The target is a fibronectin type-III domain-containing protein, possibly a single domain of it. The site considered here spans the strand residues and loops of one surface patch, which mixes small hydrophobic side chains with polar and charged ones. The binder was a nanobody of 114 residues.

Target sequence: MKFYIYRGVGSSGELTKIAEVTDAKTYTDTGLQPKTIYRYAVSAYNGLRESAKSNIITVTTAEIPIATITLAIDKTSLEVGGTAKITVTVTPPNQTSGTPTLASTNTKVATVDNSGNVRAVGVGTTTITASLAGKTSNMLTLTVYEALANVSNLSSSNVTASGVTLSWT

Starting nanobody: QVQLQESGGGLVQAGGSLRLSCAASGSLTDDDAVGWYRQAPGKQREFVAISLRDFSRYAGSVKGRFTISRDNAKNTVYLQMNSLEPEDTAVYYCNVLTGDGDYWGQGTQVTVSA

This is the structural model for those sequences.
């Protein structure tokens, strides 16, 4: 007695034959995608004709949980108005939890978006982390300094044999 | 995706004023960091002004002369530039950092003649 195994991807749609077994009432399907809905039905074949398909079952394959989130940054010191870029690496790369959320502990010092773009907004220090599915990344410490401007209008006053007073803007 | 278009640049005499505008194609909120940067010929792009919520910062060279503002209802960022000096001559770029991206305009030329 042969049995024909039918499978469909998703919650609806056509089922297609993917395998058959002879003199067995079990089949192990492999090569499926994680966190994905599959539907199955089975029919019998006696050598002459095929039976009706069985009831249809619906299963969802398991998730692949994240292991680590790692942040790297191109600069850890900025002036106000300066920019930096964070690279986010999540392991394993085929995890099913999605994209991490990035956060700065003091947004008056620096802000970050979920693509890793950093903007320095005020003098001080802040810590940037990412989170996903209950996991957190390493911490990045960022220091922001006053924006530097060129000095101008240097002048002198009170010039003596041994001294001068300087002033500038 | 947010697109930014600057306007309001041009030629002005020293001591004059200009108001730059930056129109955003998407909605702006107070949680978006908005800013202005400039680049003079042969120089690196430099910070001018940034605004976030109730908070604004300016480069030392423009403090007291320039004011950043925004009108979220019009999706527009402004830079009021007063007491302009020849050293303010540059291409001025608008910037918006949102939760989902960092966006820049194409720039508008400001030229301050002596």
């Amino acid at each position: 007695m042969k049995f024909y195994i039918y499978r469909g991807v998703g919650s609806s749609g056509e089922l297609t034959k993917i395998a058959e077994v002879t003199d067995a009432k079990t089949y192990t399907d492999t090569g499926l995608q994680p966190k994905t809905i599959y539907r199955y039905a089975v029919s019998a074949y006696n050598g002459l004709r095929e039976s009706a398909k069985s009831n249809i079952i619906t299963v969802t394959t398991a998730e692949i949980p994240i292991a680590t989130i790692t942040l790297a940054i191109d600069k850890t010191s900025l002036e106000v108005g300066g920019t930096a870029k964070i690279t986010v690496t999540v392991t394993p790369p085929n995890q099913t939890s999605g994209t991490p959320t990035l956060a700065s502990t003091n947004t008056k010092v620096a802000t970050v978006d979920n693509s890793g773009n950093v903007r320095a907004v005020g003098v001080g220090t802040t810590t940037i982390t990412a989170s996903l599915a209950g996991k957190t990344s390493n911490m990045l410490t960022l220091t922001v300094y006053e924006a530097l401007a060129n000095v101008s209008n240097l002048s002198s006053s009170n010039v003596t044999a041994s001294g001068v007073t300087l002033s500038w803007t | 995706q947010v697109q930014l278009q600057e306007s309001g640049g041009g030629l002005v005499q020293a001591g004059g004023s200009l108001r730059l505008s930056c129109a955003a194609s998407g909605s702006l909120t107070d949680d978006d960091a908005v800013g202005w940067y400039r680049q003079a010929p042969g120089k690196q792009r430099e910070f001018v002004a940034i605004s976030l919520r109730d908070f604004s910062r300016y480069a030392g060279s423009v403090k007291g002369r320039f004011t950043i503002s925004r009108d979220n209802a019009k999706n527009t960022v402004y830079l009021q530039m007063n007491s302009l000096e020849p050293e303010d001559t540059a291409v001025y770029y608008c910037n918006v950092l949102t939760g989902d991206g960092d966006y820049w305009g194409q720039g508008t030329q400001v030229t301050v003649s002596a």

All structures and binding outcomes here are computational predictions, and none has been measured. Residues are numbered sequentially along each chain, not by an antibody scheme. Every change was made in the nanobody, and each candidate was built on and compared with the running best. At first this was the starting design, which could not be placed reliably on the target.

## Candidate 1: D102W

D102W replaced an acidic CDR3 residue, with no dependable contacts yet, by a large aromatic one. Predicted binding was reduced. The placement remained uncertain, so there were no contacts to explain the loss.

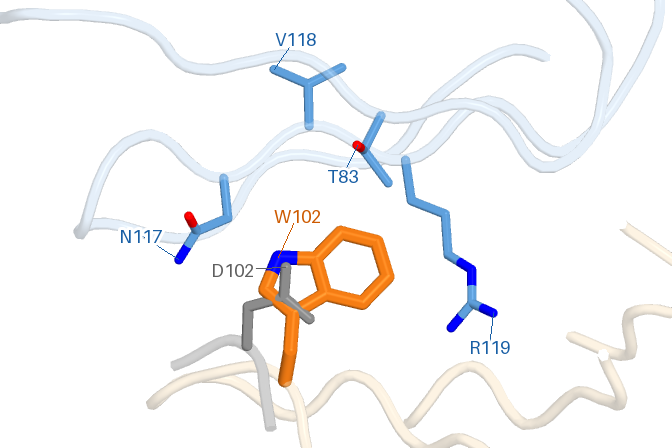
D102W near target Thr83, Asn117, Val118 and Arg119, with the old side chain gray, the new one orange and target residues blue, as in all close-ups. Only one of the repeated predictions is pictured each time, with dashes for its possible hydrogen bonds; the text counts only contacts that most of the models share.

## Candidate 2: T98I

T98I exchanged the hydroxyl of Thr98, another CDR3 residue without known partners, for more hydrocarbon. This candidate was predicted to bind worse, and it too lacked a trustworthy position on the target.

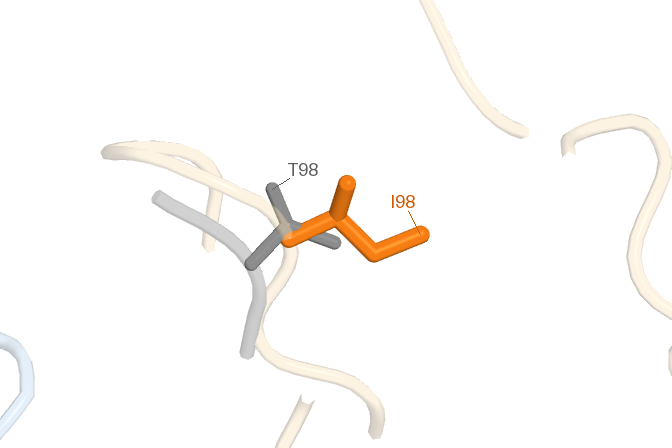
T98I, with the old binder laid onto the new pose and no target residue close enough to draw.

## Candidate 3: D100Y

D100Y put an aromatic ring in place of CDR3's Asp100, whose contacts were likewise undefined. The result was a predicted loss. No reliable binding mode emerged, leaving the cause open.

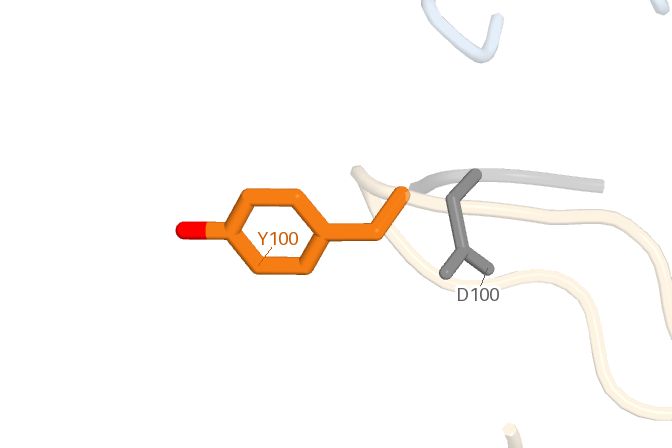
D100Y, with no target residue close enough to draw.

## Candidate 4: L52F/L97S

L52F/L97S altered two leucines without established contacts, enlarging one in CDR2 and making the other, in CDR3, small and polar. Predicted binding was reduced. The complex stayed ill-defined, and the starting design remained the running best.

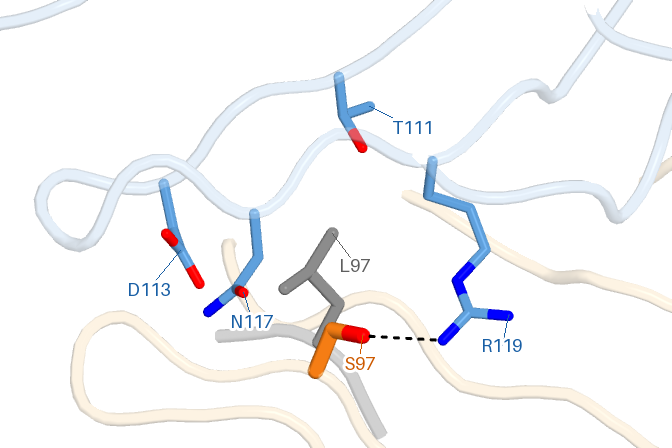
L97S near target Thr111, Asp113, Asn117 and Arg119.

## Candidate 5: L52I/L97F

L52I/L97F changed the same two leucines, this time to a beta-branched isomer and an aromatic residue. Predicted binding improved, and this became the running best.

The nanobody now had a credible position. Its Phe97 lay against target Thr111, Val112, Asp113, Asn117, Val118 and Arg119, while Ile52 grazed target Thr107 and Val121. A flat ring can cover the backbone and carbon atoms of neighboring strands, even where the side chains end in polar groups. That may have anchored the complex, although the two changes were not tested separately.

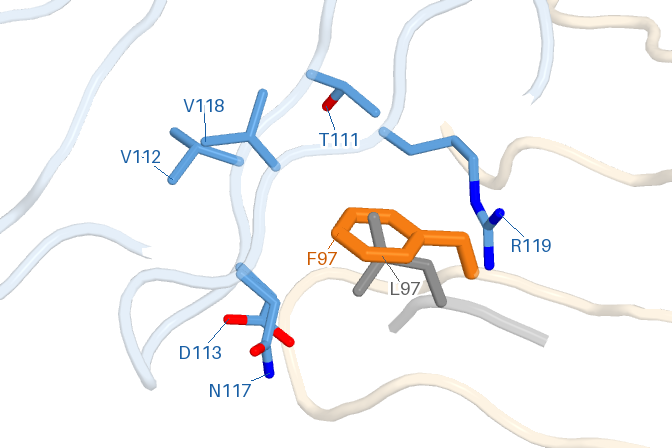
L97F beside target Thr111, Val112, Asp113, Asn117, Val118 and Arg119.

## Candidate 6: F55E/F97S

F55E/F97S replaced two rings with polar groups. In CDR2, Phe55 had rested on target Lys108 and Gly122, while Phe97 had covered the strands from Thr111 to Arg119. A large predicted loss followed, and the placement became unreliable. Removing so much nonpolar surface was the likely cause, though neither change can be blamed alone.

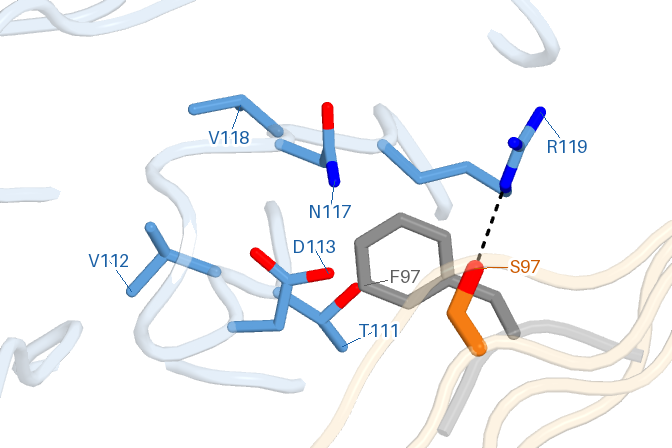
F97S with target Thr111, Val112, Asp113, Asn117, Val118 and Arg119.

## Candidate 7: R57K

R57K kept the positive charge of a CDR2 residue that leaned on target Val80. Predicted binding was essentially unchanged, and the running best stood. Lys57 retained the Val80 contact and formed a salt bridge with target Glu146. Exposed ion pairs often yield little because both partners must give up water, which may have applied here.

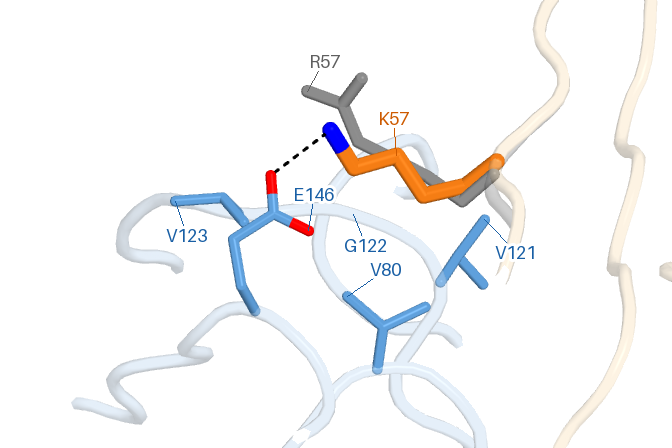
R57K near target Val80, Val121, Gly122, Val123 and Glu146.

## Candidate 8: I50V/F97Q

I50V/F97Q shortened CDR2's Ile50, which touched target Arg119 and Val121, and put an amide where Phe97 had covered the strands. The modelled interface deteriorated sharply, with no dependable binding mode left. Both changes removed hydrophobic surface around target Arg119, so either or both could have been responsible.

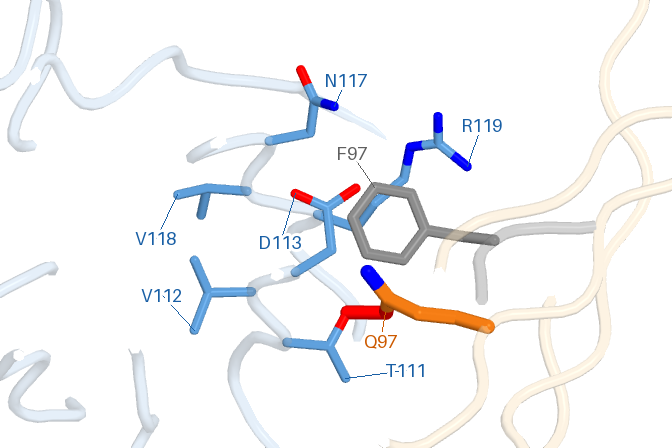
F97Q with target Thr111, Val112, Asp113, Asn117, Val118 and Arg119.

## Candidate 9: I52W/R53L

I52W/R53L changed adjacent CDR2 residues. Ile52 had lightly touched target Thr107 and Val121, and Arg53 had hydrogen-bonded to Thr107. This candidate was predicted to bind far worse and could not be placed with confidence. Tryptophan may have been too bulky, but its effect could not be separated from that of the leucine.

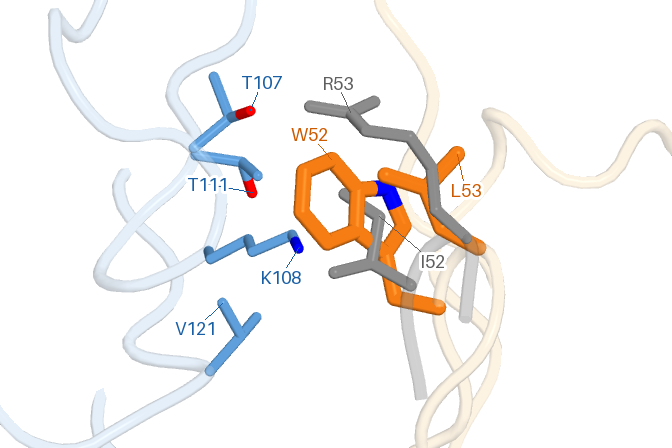
I52W/R53L near target Thr107, Lys108, Thr111 and Val121.

## Candidate 10: G99P

G99P constrained CDR3 at Gly99, whose backbone hydrogen-bonded to both the backbone and the side chain of target Asn114. Predicted binding was reduced. Pro99 kept only the backbone-to-backbone bond, and the nanobody's Asp100 also lost a hydrogen bond to Asn114. Proline has no amide hydrogen and restricts backbone angles, either of which could have disturbed this small network.

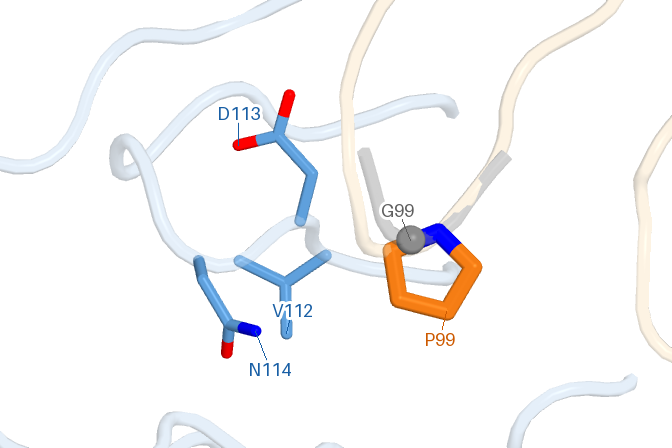
G99P beside target Val112, Asp113 and Asn114.

## Candidate 11: F55Y

F55Y added a hydroxyl to the ring that lay on target Lys108 and Gly122. The modelled interface improved, and Tyr55 was carried forward in the new running best.

Tyr55 kept both contacts and also reached target Val121, while the nanobody's Arg57 gained contact with target Val123. No hydrogen bond from the hydroxyl appeared, so the benefit probably came from CDR2 fitting more closely against this loop.

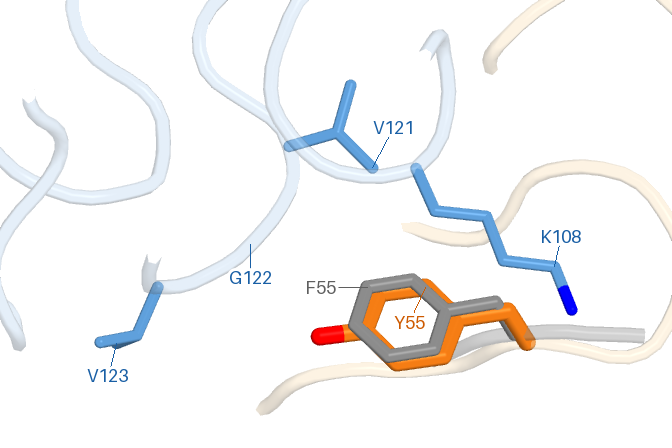
F55Y beside target Lys108, Val121, Gly122 and Val123.

## Candidate 12: G101V

G101V placed a branched side chain on a CDR3 glycine that only brushed target Asp113. The predicted loss was large, and the binding mode became uncertain. So light a contact hardly explains this. Glycine may have permitted a turn, or a close approach, that valine could not manage.

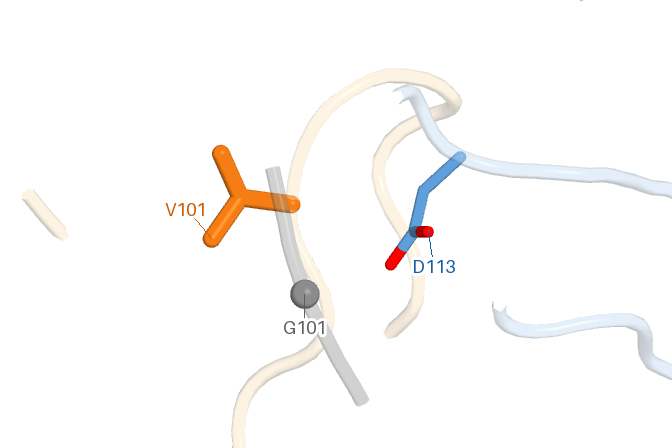
G101V near target Asp113.

## Candidate 13: R57S/F97L

R57S/F97L shortened Arg57, which by now touched target Val80 and Val123 and paired with Glu146, and returned the strand-covering Phe97 to leucine. Predicted binding stayed about level, and neither change was kept.

Ser57 hydrogen-bonded to the backbone of target Val121, and Leu97 touched only Thr111, Asp113 and Arg119. The nanobody's Ile52 settled against target Thr107, while its Asp100 lost the bond to Asn114. Gains and losses may have cancelled. In this setting, neither the salt bridge nor an aromatic ring at 97 was indispensable.

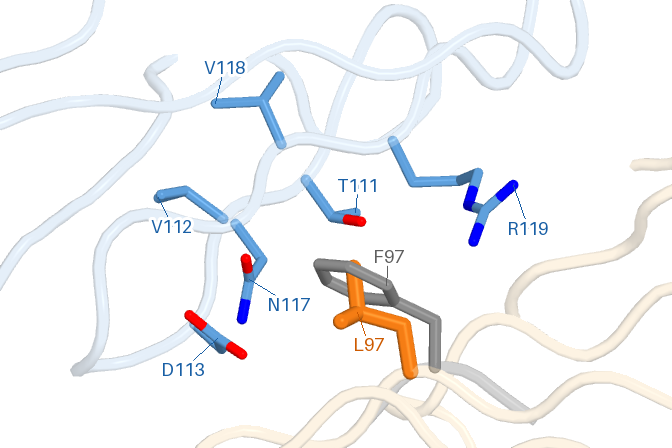
F97L with target Thr111, Val112, Asp113, Asn117, Val118 and Arg119.

## Candidate 14: I50L/G99A

I50L/G99A moved a branch in the side chain touching target Arg119 and Val121, and added a methyl group to the glycine bonded to Asn114. Predicted binding was greatly reduced, and no reliable placement survived. These small changes may have upset a close fit, but the pair alone could not show where.

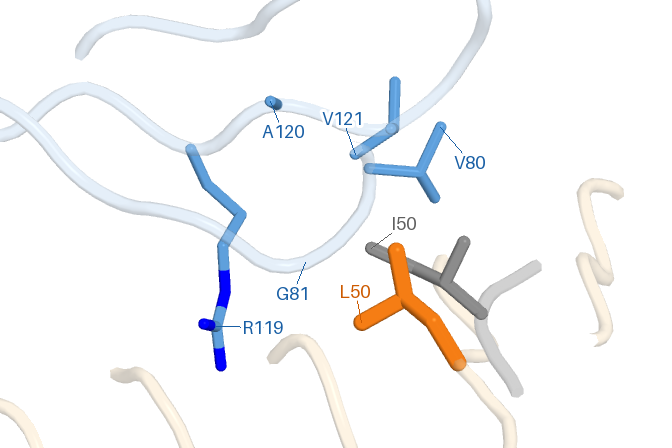
I50L near target Val80, Gly81, Arg119, Ala120 and Val121.

## Candidate 15: R53D

R53D reversed the charge of the CDR2 residue that hydrogen-bonded to target Thr107. It brought a predicted gain and joined the running best.

Asp53 lost that bond and made only slight contact with target Lys108, but neighboring Ile52 now sat firmly against Thr107 and Lys108. No salt bridge appeared. Removing a positive charge near the lysine plausibly relieved repulsion and let CDR2 move closer.

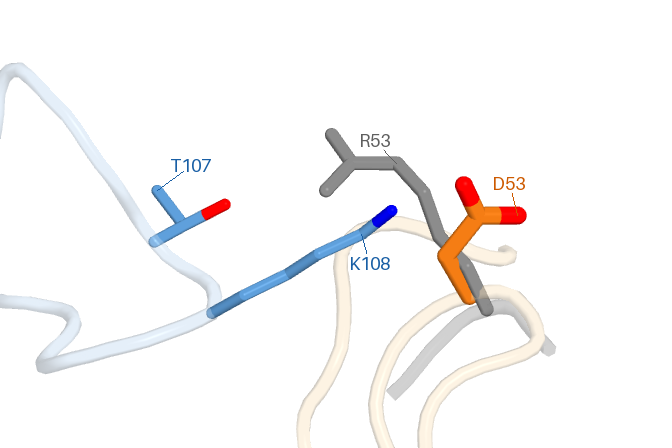
R53D near target Thr107 and Lys108.

## Candidate 16: R57K

R57K was applied to the updated running best, where Arg57 touched target Val80 and Val123 and paired with Glu146. Predicted binding showed no clear change, so arginine stayed. Lys57 kept Val80 and the salt bridge but lost Val123, while the nanobody's Ile52 picked up target Thr111. The two long cations seemed largely interchangeable here.

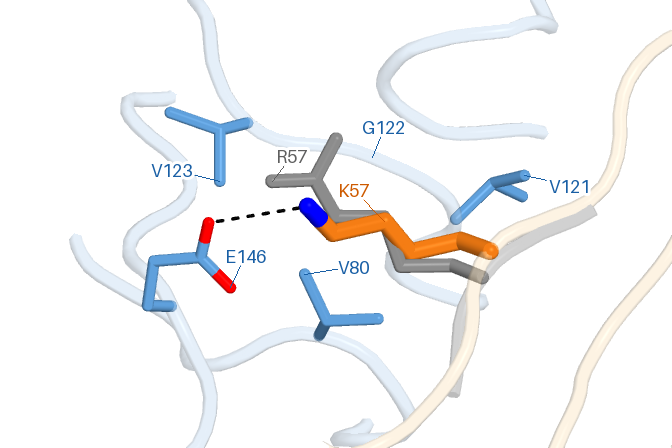
R57K with target Val80, Val121, Gly122, Val123 and Glu146.

## Candidate 17: I50L

I50L, now on its own, replaced the isoleucine against target Arg119 and Val121 with its isomer. The candidate was predicted to bind much worse.

Leu50 held Val121 but lost Arg119. The effect spread along CDR2, as Ile52 came away from target Thr107 and Lys108, and Tyr55 from Val121. Isoleucine's shape therefore seemed to position the whole loop. This change could also account for much of the loss in candidate 14.

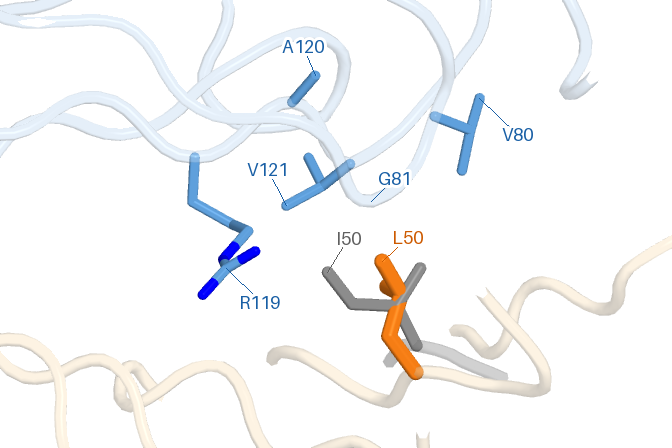
I50L with target Val80, Gly81, Arg119, Ala120 and Val121.

## Candidate 18: F97Y

F97Y added a hydroxyl to the ring covering target Thr111 to Asp113 and Asn117 to Arg119. The modelled interface deteriorated severely, and the nanobody no longer had a trustworthy position. The hydroxyl may have lacked room or been buried without a partner. The same substitution had brought a predicted gain at 55, so its value evidently depended on the surroundings.

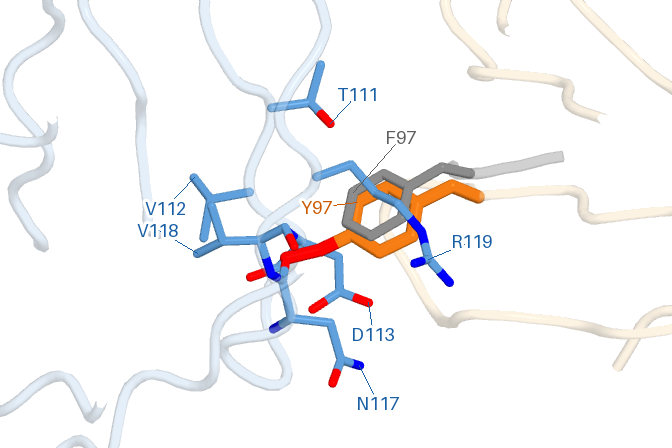
F97Y with target Thr111, Val112, Asp113, Asn117, Val118 and Arg119.

## The final design

The overall best was candidate 15, carrying L52I/R53D/F55Y/L97F. It was predicted to bind far better than the starting design, with moderate confidence in the modelled interface.

Final nanobody: QVQLQESGGGLVQAGGSLRLSCAASGSLTDDDAVGWYRQAPGKQREFVAISIDDYSRYAGSVKGRFTISRDNAKNTVYLQMNSLEPEDTAVYYCNVFTGDGDYWGQGTQVTVSA

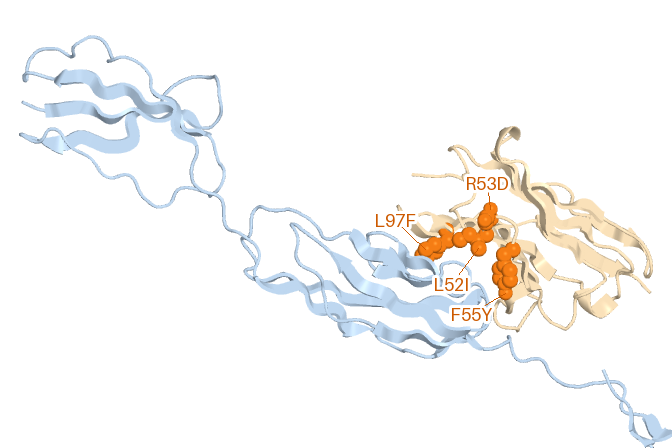
The whole final complex, with the target pale blue, the binder pale orange and side chains that differ from the start as orange spheres.

## What this target wants

The predictions favored a hydrophobic side chain at nanobody position 97, over the target's Thr111 to Arg119 strands. Phenylalanine covered them broadly, and leucine was tolerated alongside R57S. Tyrosine was disfavored, as were the paired changes containing serine or glutamine.

Target Arg119 was a hub, touched by Phe97 and Ile50, hydrogen-bonded by Tyr37 and Asn95, and salt-bridged by Asp102. Framework Tyr37 also met target Gly81, and Phe47 met Val80 and Gly81. Positions 37, 47 and 95 were never varied, so their preferences remain unknown.

In CDR2, the models favored isoleucine over leucine at 50, and tyrosine over phenylalanine at 55, against target Lys108, Val121 and Gly122. Aspartate was preferred to arginine at 53, near Lys108. Ile52 fitted against Thr107, Lys108 and Val121, whereas aromatics there appeared only in paired changes with predicted losses. Position 57 was permissive, and its salt bridge seemed to add little.

In CDR3, the predictions favored keeping Gly99, whose backbone bonded to target Asn114, and Gly101 beside Asp113. They argued against proline at 99 and valine at 101, and gave no support to adding hydrophobic bulk at 98, 100 or 102, though those three were tested only before the nanobody had a reliable position.